Mutations in a minibinder against a Streptomyces DsbA family protein

Target, a DsbA family protein from Streptomyces (possibly one domain of it): MNDSPVRTDAVVLDVWCELQCPDCRSALDDLRALRERYGDRLELRLRHFPLEKHRHSFAAAQAAEEALEQGKGWEYVEAVLGRVEELDRGGEPFLVQVAGELGLDAEEFDTALVDGRHILIVDADQAEGKAIGVTGTPTYVVGGERLDGGKSQEGLRERVQEIADRLLAAPE

Starting design, an 80-residue minibinder: MEELKKEIIEEIEDFFKKAYENEFADSLLQNIIEYFEEYFVRKVKEAKTEEELEKVVEKFKRLAENIIAALALQYLRAKQ

The two are predicted to dock like this:
């Protein structure tokens, strides 16, 4: 998550994700546990991977980027994923509603959803994900290893911890 | 005002048609183009003052620039 300082030698955990994905919602507890375990030694990065089958996936990716720019990226992602059924029903109005609940600038948020300012970032994340073999969400990358979490979260946090511990113990 | 709105809507529709039909537009981009076209045509029709219309046109221009850039990147990736 990009709204907290981390050490320059932190382990990077990339998570390709989209905000209509129930499996990404299920991953939230593990991501919180990883953040608590490692603190500033882990840099958790949300990477956008909007899915064509999810009608609001792209708009939600843009919304997450705007929330990050306004300083509440992780809070926004957690709030939207925690209410994925409301996003499914409500679409863009729900995305704006959540921004308002978090105290974000609603007029700027509305504009950001329609003026395309975040299209390139979302496109680049998706393209990079495809290039490294991401086919679904969530997909984790840490220490060069890709871990597919789309159907089962069992054992994934433990595997991430094994890799992170190895990297943090290594010289340099 | 109504004649200006018709001209602006025609320009918007022409842009999105070309973007939608672009050889390198992926299906995700095509889906969001449909949403954007509906949004901007509606906002032009709803504008009640020249100031409101100008703001809608400014947002459309920014969106169009970003869509063009995204298509250019998709083209470059296809050439690799």
């Amino acid at each position: 998550m990009n709204d907290s300082p981390v050490r320059t030698d932190a382990v990077v955990l990339d998570v390709w994700c989209e905000l209509q994905c129930p499996d990404c919602r299920s991953a939230l507890d593990d991501l919180r546990a990883l953040r608590e375990r490692y603190g500033d030694r882990l840099e958790l990065r949300l990477r956008h991977f909007p899915l064509e089958k999810h009608r609001h996936s792209f708009a939600a990716a843009q919304a997450a980027e705007e929330a990050l720019e306004q300083g509440k990226g992780w809070e926004y992602v957690e709030a939207v994923l925690g209410r994925v059924e409301e996003l499914d029903r409500g679409g863009e109005p729900f995305l704006v509603q959540v921004a308002g609940e978090l105290g974000l600038d609603a007029e700027e948020f509305d504009t950001a959803l329609v003026d395309g300012r975040h299209i390139l970032i979302v496109d680049a994340d998706q393209a990079e994900g495809k290039a490294i073999g991401v086919t679904g969400t969530p997909t984790y990358v840490v220490g060069g290893e890709r871990l597919d979490g789309g159907k089962s979260q069992e054992g994934l946090r433990e595997r991430v911890q094994e890799i992170a511990d190895r990297l943090l113990a290594a010289p340099e | 005002m109504e004649e200006l709105k018709k001209e602006i809507i025609e320009e918007i529709e022409d842009f999105f048609k070309k973007a939608y039909e672009n050889e390198f537009a992926d299906s995700l981009l095509q889906n969001i183009i449909e949403y954007f076209e509906e949004y901007f045509v509606r906002k032009v029709k709803e504008a009640k003052t020249e100031e409101e219309l100008e703001k809608v046109v400014e947002k459309f221009k920014r969106l169009a620039e970003n869509i063009i850039a995204a298509l250019a990147l998709q083209y470059l990736r296809a050439k690799q």

The site was mostly helical. Binder helix 2 lay against target P50, E52, F58, E92 and V114. Binder helix 3 ran from target T111, past loop residues D115 and G116, to L120, D123 and A127. All structures and changes in binding described here came from computation, not experiment. Mutations always refer to the binder, and each variant was made from, and compared with, the best design so far.

1. A69V+R77E changed two residues of helix 3. A69 had rested against target L120, while R77 had formed a salt bridge with target D123 and touched A127. Predicted binding was about the same, and the starting design was kept. V69 only grazed L120 and E77 had no stable contact, but binder N31 gained a hydrogen bond to target E52. The salt bridge may have been dispensable, or its loss may have been offset.

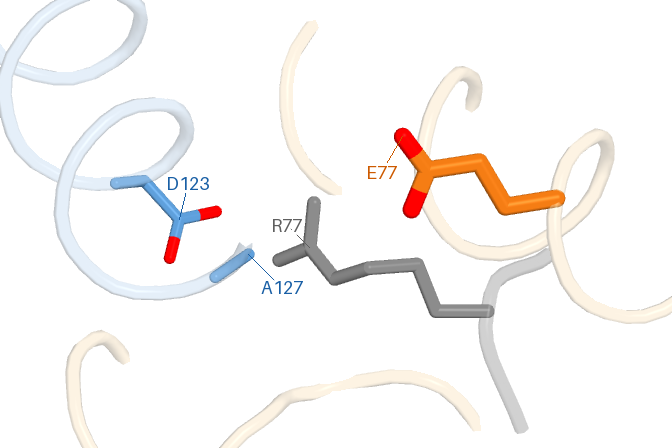
R77E with target D123 and A127; in close-ups the old side chain is gray, the new one orange and target residues blue. Each close-up shows one of several predicted models, with close polar atoms joined by dashes; the text follows the consensus of the predictions, so the two can differ.

2. L28V+L63I altered both binding helices. L28 had lain against target P50 and F58, and L63 against target D115, with which it shared a backbone-to-backbone hydrogen bond. The variant was predicted to bind worse. V28 touched P50 and E52 but not F58. I63 touched D115 and I119 without the hydrogen bond, and binder Y35 lost target E92. Both new residues branch close to the backbone and may have fitted less well, but their effects could not be separated.

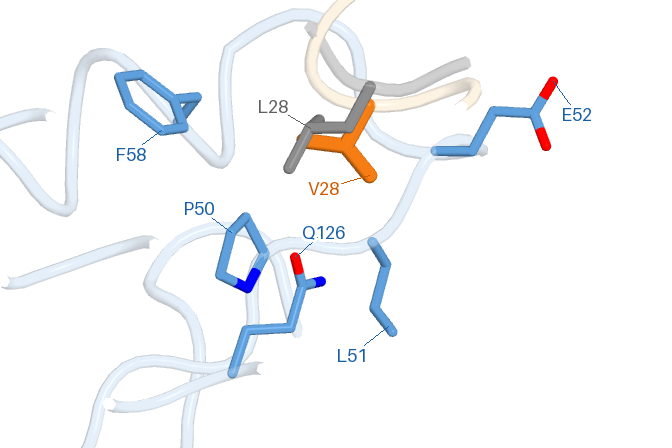
L28V with target P50, L51, E52, F58 and Q126.

3. Y39P+L63E replaced the tyrosine that covered target V114 and the leucine beside target D115. The predicted effect was strongly negative. P39 made no lasting contact, while E63 kept the backbone hydrogen bond and touched D115 and G116. Binder Y35 gained target A59, and binder L28 lost F58. Proline probably strained helix 2, and glutamate placed a negative charge by an aspartate, so either could have been responsible.

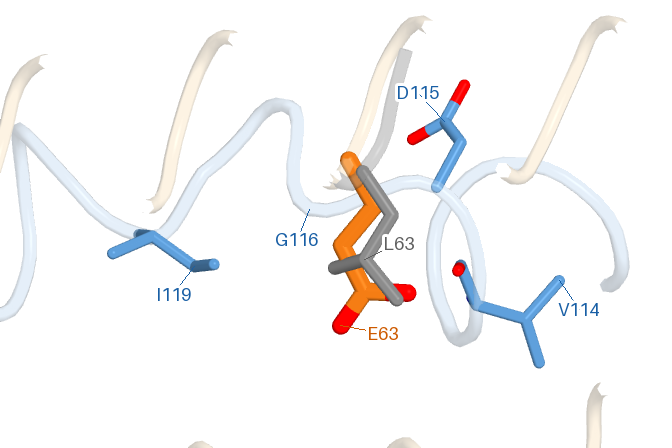
L63E with target V114, D115, G116 and I119.

4. L73Y put an aromatic ring on helix 3, where leucine had only brushed target L120 and D123. No clear change in affinity was predicted, and the mutation was not kept. Y73 did settle against L120, but a contact at this edge of the interface apparently added little.

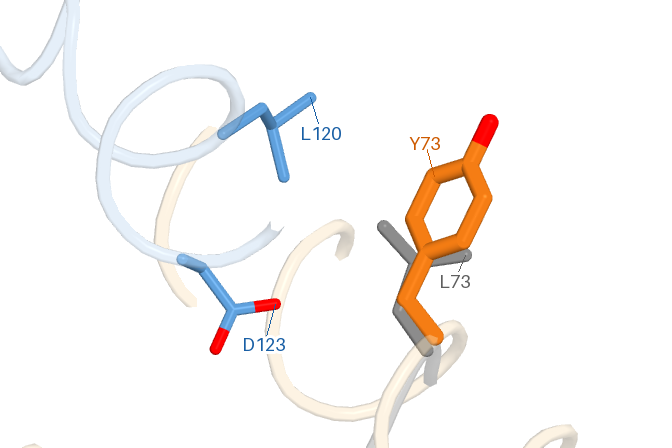
L73Y with target L120 and D123.

5. L63Y enlarged the residue that sat against target D115. It was expected to reduce affinity. Y63 retained the backbone hydrogen bond and touched D115, G116 and I119. Elsewhere, binder Y35 gained a hydrogen bond to target H56, binder E38 a salt bridge with target R55, and binder I67 a contact with I119, while binder L28 lost F58. The ring may have shifted the binder into a poorer fit despite these additions.

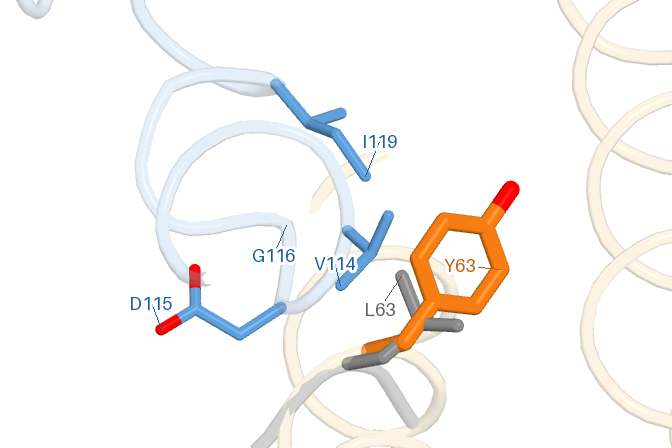
L63Y with target V114, D115, G116 and I119.

6. A70M lengthened a side chain that had scarcely reached target I119 and L120. Predicted binding stayed about level, so the starting design remained the best so far. M70 contacted I119, L120 and D123, and binder N66 also met I119. There seemed to be room for a larger nonpolar residue, though the cost of ordering a flexible methionine may have cancelled the benefit.

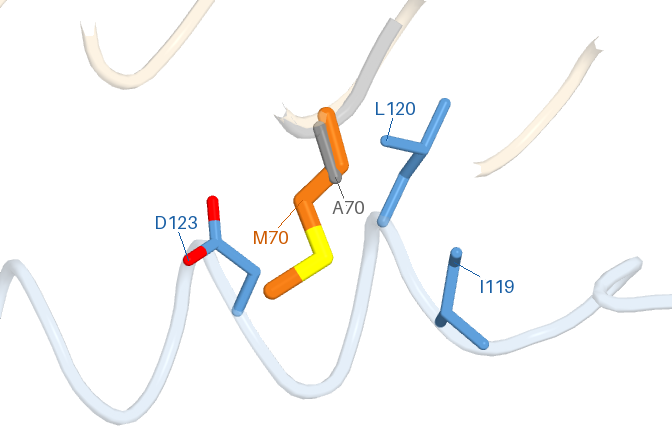
A70M with target I119, L120 and D123.

7. S27N exchanged the helix 2 serine that was hydrogen-bonded to target E52. The predicted effect was neutral, and the serine stayed. N27 preserved the bond and also leaned against E52, suggesting that either small hydrogen-bond donor could serve this carboxylate.

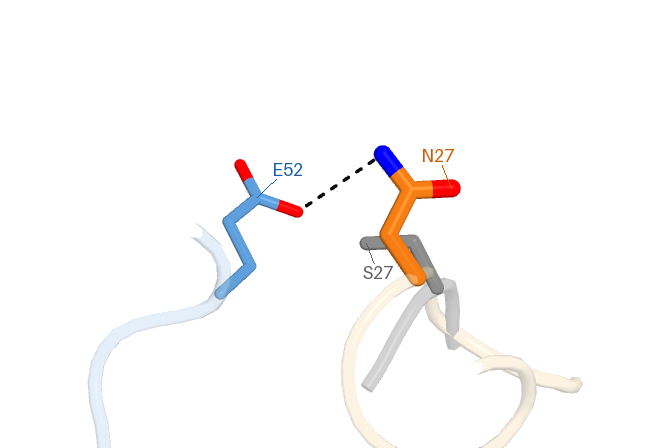
S27N with target E52.

8. F36E put an acid in place of a helix 2 phenylalanine that had touched target V114. The variant was predicted to bind about as well as the starting design and was not carried forward. E36 still lay against V114, perhaps through the nonpolar part of its side chain. The aromatic ring was apparently not needed for this contact.

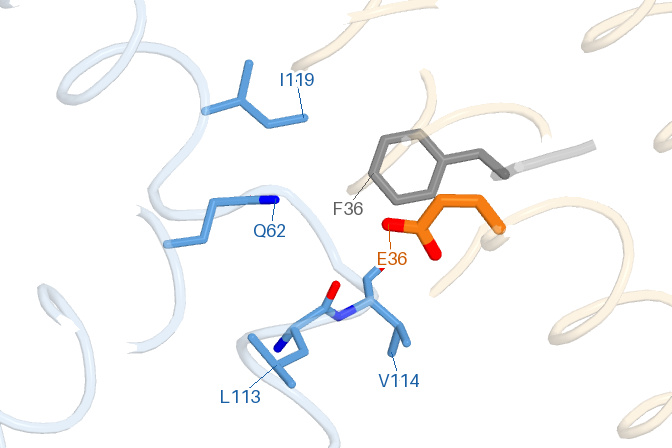
F36E with target Q62, L113, V114 and I119.

9. L63Q+A70K introduced polar residues along helix 3, where L63 had contacted target D115 and A70 had lain just within reach of I119 and L120. The pair was predicted to weaken binding greatly. The binder could not be placed reliably on the target, so no new contacts could be assigned. Both positions may have needed nonpolar side chains, but neither mutation was tested alone.

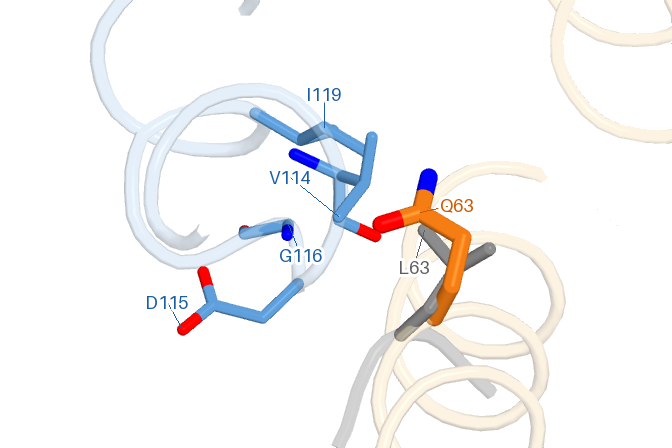
L63Q with target V114, D115, G116 and I119.

10. A70P again replaced the alanine near target I119 and L120. This variant was predicted to bind far worse. P70 touched both residues, and binder L28 and F36 gained target Q126 and I119, respectively. Along helix 3, however, R62 lost its salt bridge with target D115, N66 its hydrogen bond to the G116 backbone, and R77 its contact with A127. Proline cannot donate a helical hydrogen bond, and it probably distorted the helix that carried these residues.

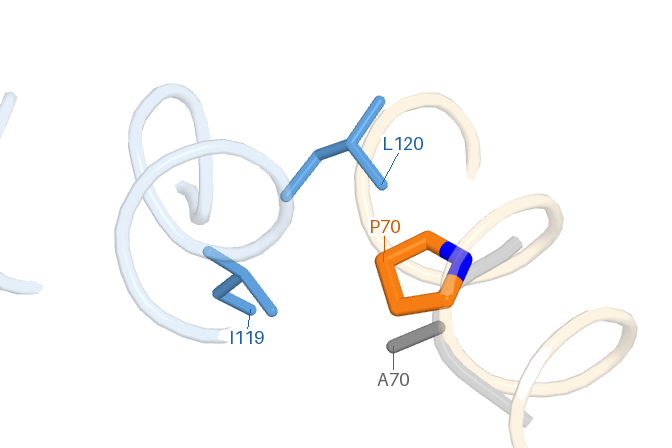
A70P with target I119 and L120.

11. I67V+R77A shortened I67, which had lightly touched target I119, and R77, which had paired with target D123 and touched A127. The predicted effect was negative. V67 remained marginal to I119, and A77 had no consistent contact. Target L120 was now met by binder L73 instead of A69. The missing salt bridge was a doubtful explanation on its own, because variant 1 had lost it without a predicted penalty. I67V may therefore have contributed.

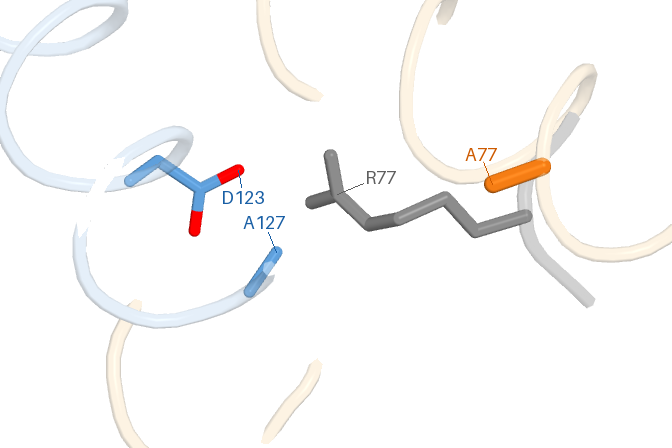
R77A with target D123 and A127.

12. D26I made a loop residue nonpolar, replacing an aspartate that had only skimmed target Q126. It was predicted to weaken binding. I26 made just glancing contact with target I119 and D123, and binder A69 lost L120. These small changes did not clearly explain the result, although aspartate may have helped shape the start of helix 2.

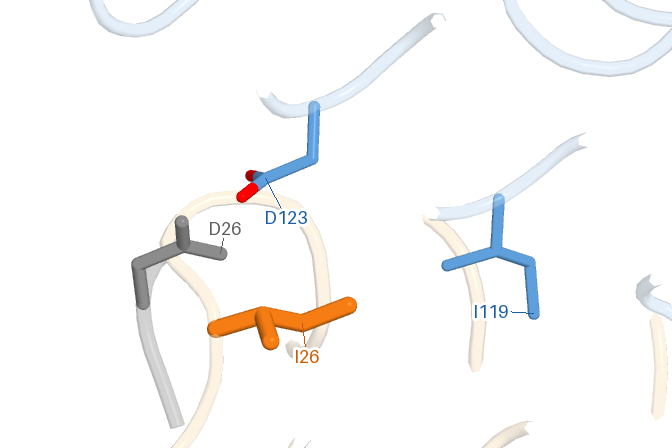
D26I with target I119 and D123, with the old binder laid onto the new pose.

13. L63K placed a positive charge at the position next to target D115. Affinity was expected to fall sharply, and the model found no dependable binding arrangement. Lysine might have seemed a natural partner for the aspartate, but leucine had used its backbone for the hydrogen bond and its side chain for packing. Burying a charge in that space was probably too costly.

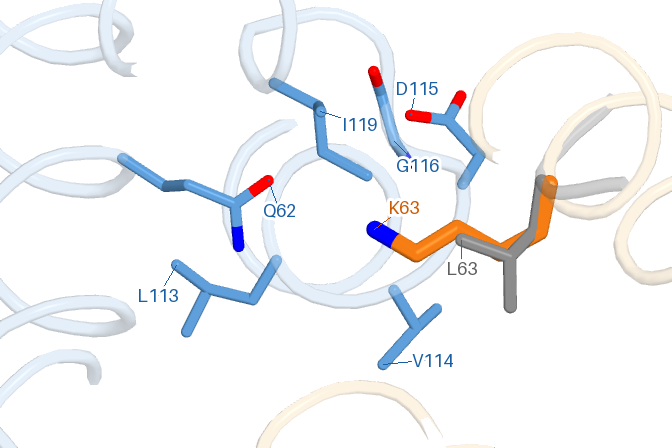
L63K with target Q62, L113, V114, D115, G116 and I119, with the variant laid onto the earlier design's pose.

14. S27Y+L63D replaced the serine bonded to target E52 and the leucine against target D115. Much weaker binding was predicted, and the binder's position on the target was uncertain. D63 may have been repelled by D115, in keeping with the poor predictions for other charged residues at this position. The bulk of Y27 could also have played a part.

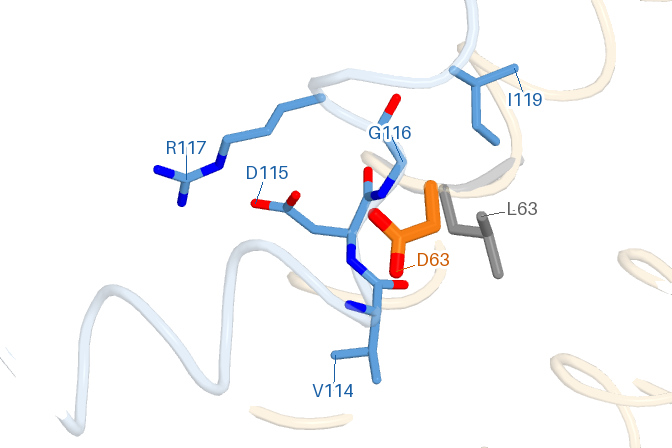
L63D with target V114, D115, G116, R117 and I119, with the variant laid onto the earlier design's pose.

15. A70L+L73I changed two helix 3 residues with only slight contacts, A70 to target I119 and L120, and L73 to L120 and D123. The variant was predicted to bind better and became the best design so far. L70 fitted against I119, L120 and D123, while I73 remained peripheral. On helix 2, L28 traded target F58 for E52, I32 gained A59, and Y35 gained V114. Leucine may have filled the space with less flexibility than methionine, but no variant separated its contribution from that of L73I.

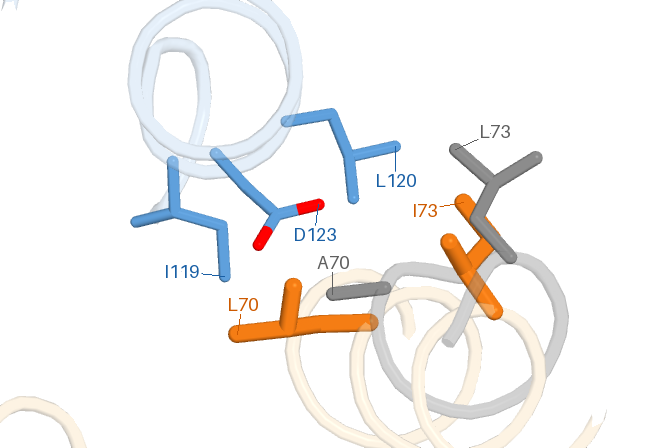
A70L+L73I with target I119, L120 and D123.

16. F36L, made on the A70L+L73I design, replaced the ring against target V114 with a smaller nonpolar side chain. It was expected to enhance affinity and was kept. L36 maintained the V114 contact, although binder Y35 lost its own. Binder L28 regained target F58, and binder N31 lay against target R55 and hydrogen-bonded to its backbone. Less bulk may have let helix 2 sit more closely, with leucine suiting the nonpolar valine better than glutamate had.

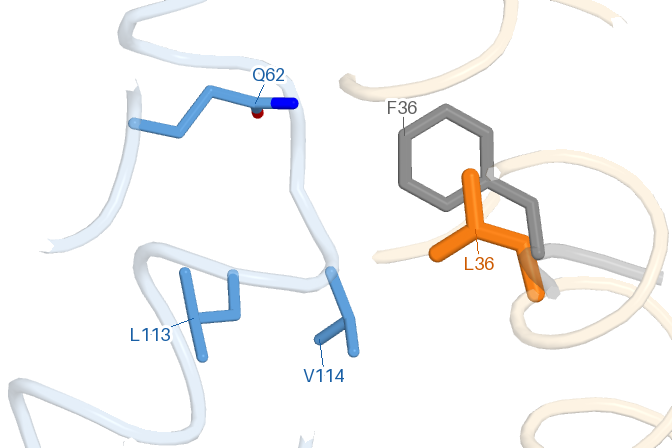
F36L with target Q62, L113 and V114.

The best design overall carried F36L+A70L+L73I. It was predicted to bind far better than the starting design, and its interface was modelled with confidence.

Final design: MEELKKEIIEEIEDFFKKAYENEFADSLLQNIIEYLEEYFVRKVKEAKTEEELEKVVEKFKRLAENIIALLAIQYLRAKQ

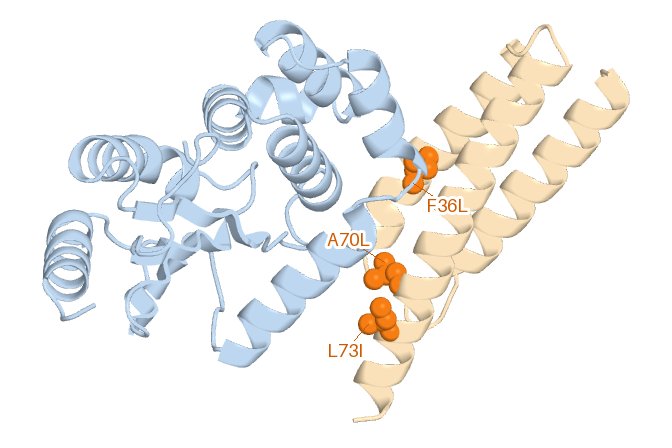
The final complex, with the target in pale blue, the binder in pale orange and the side chains that differ from the start as orange spheres.

The predictions favored two intact helices presenting well-fitted nonpolar side chains. On binder helix 2, L28 and I32 covered target F58, and L36, Y39 and F40 gathered around target V114, with leucine preferred to phenylalanine at 36. On helix 3, L63 sat against target V114 and D115, and every variant that replaced it was predicted to bind worse. Leucine at 70, introduced together with isoleucine at 73, supplied packing against target I119.

Polar contacts surrounded this core in the final model. Binder S27, for which asparagine had also served, bonded to target E52, and binder N31 and E34 engaged target R55. Binder Y39 bonded to target D110, and N66 to the backbone of target D115 and G116. Binder R62 and R77 paired with target D115 and D123, respectively, though the need for R77 was uncertain. The predictions argued against proline in the binding helices, charged or aromatic residues at 63, and isoleucine at 26. They also gave no reason to pursue extra contacts for their own sake, since Y63, M70 and Y73 each added some without a predicted gain in affinity.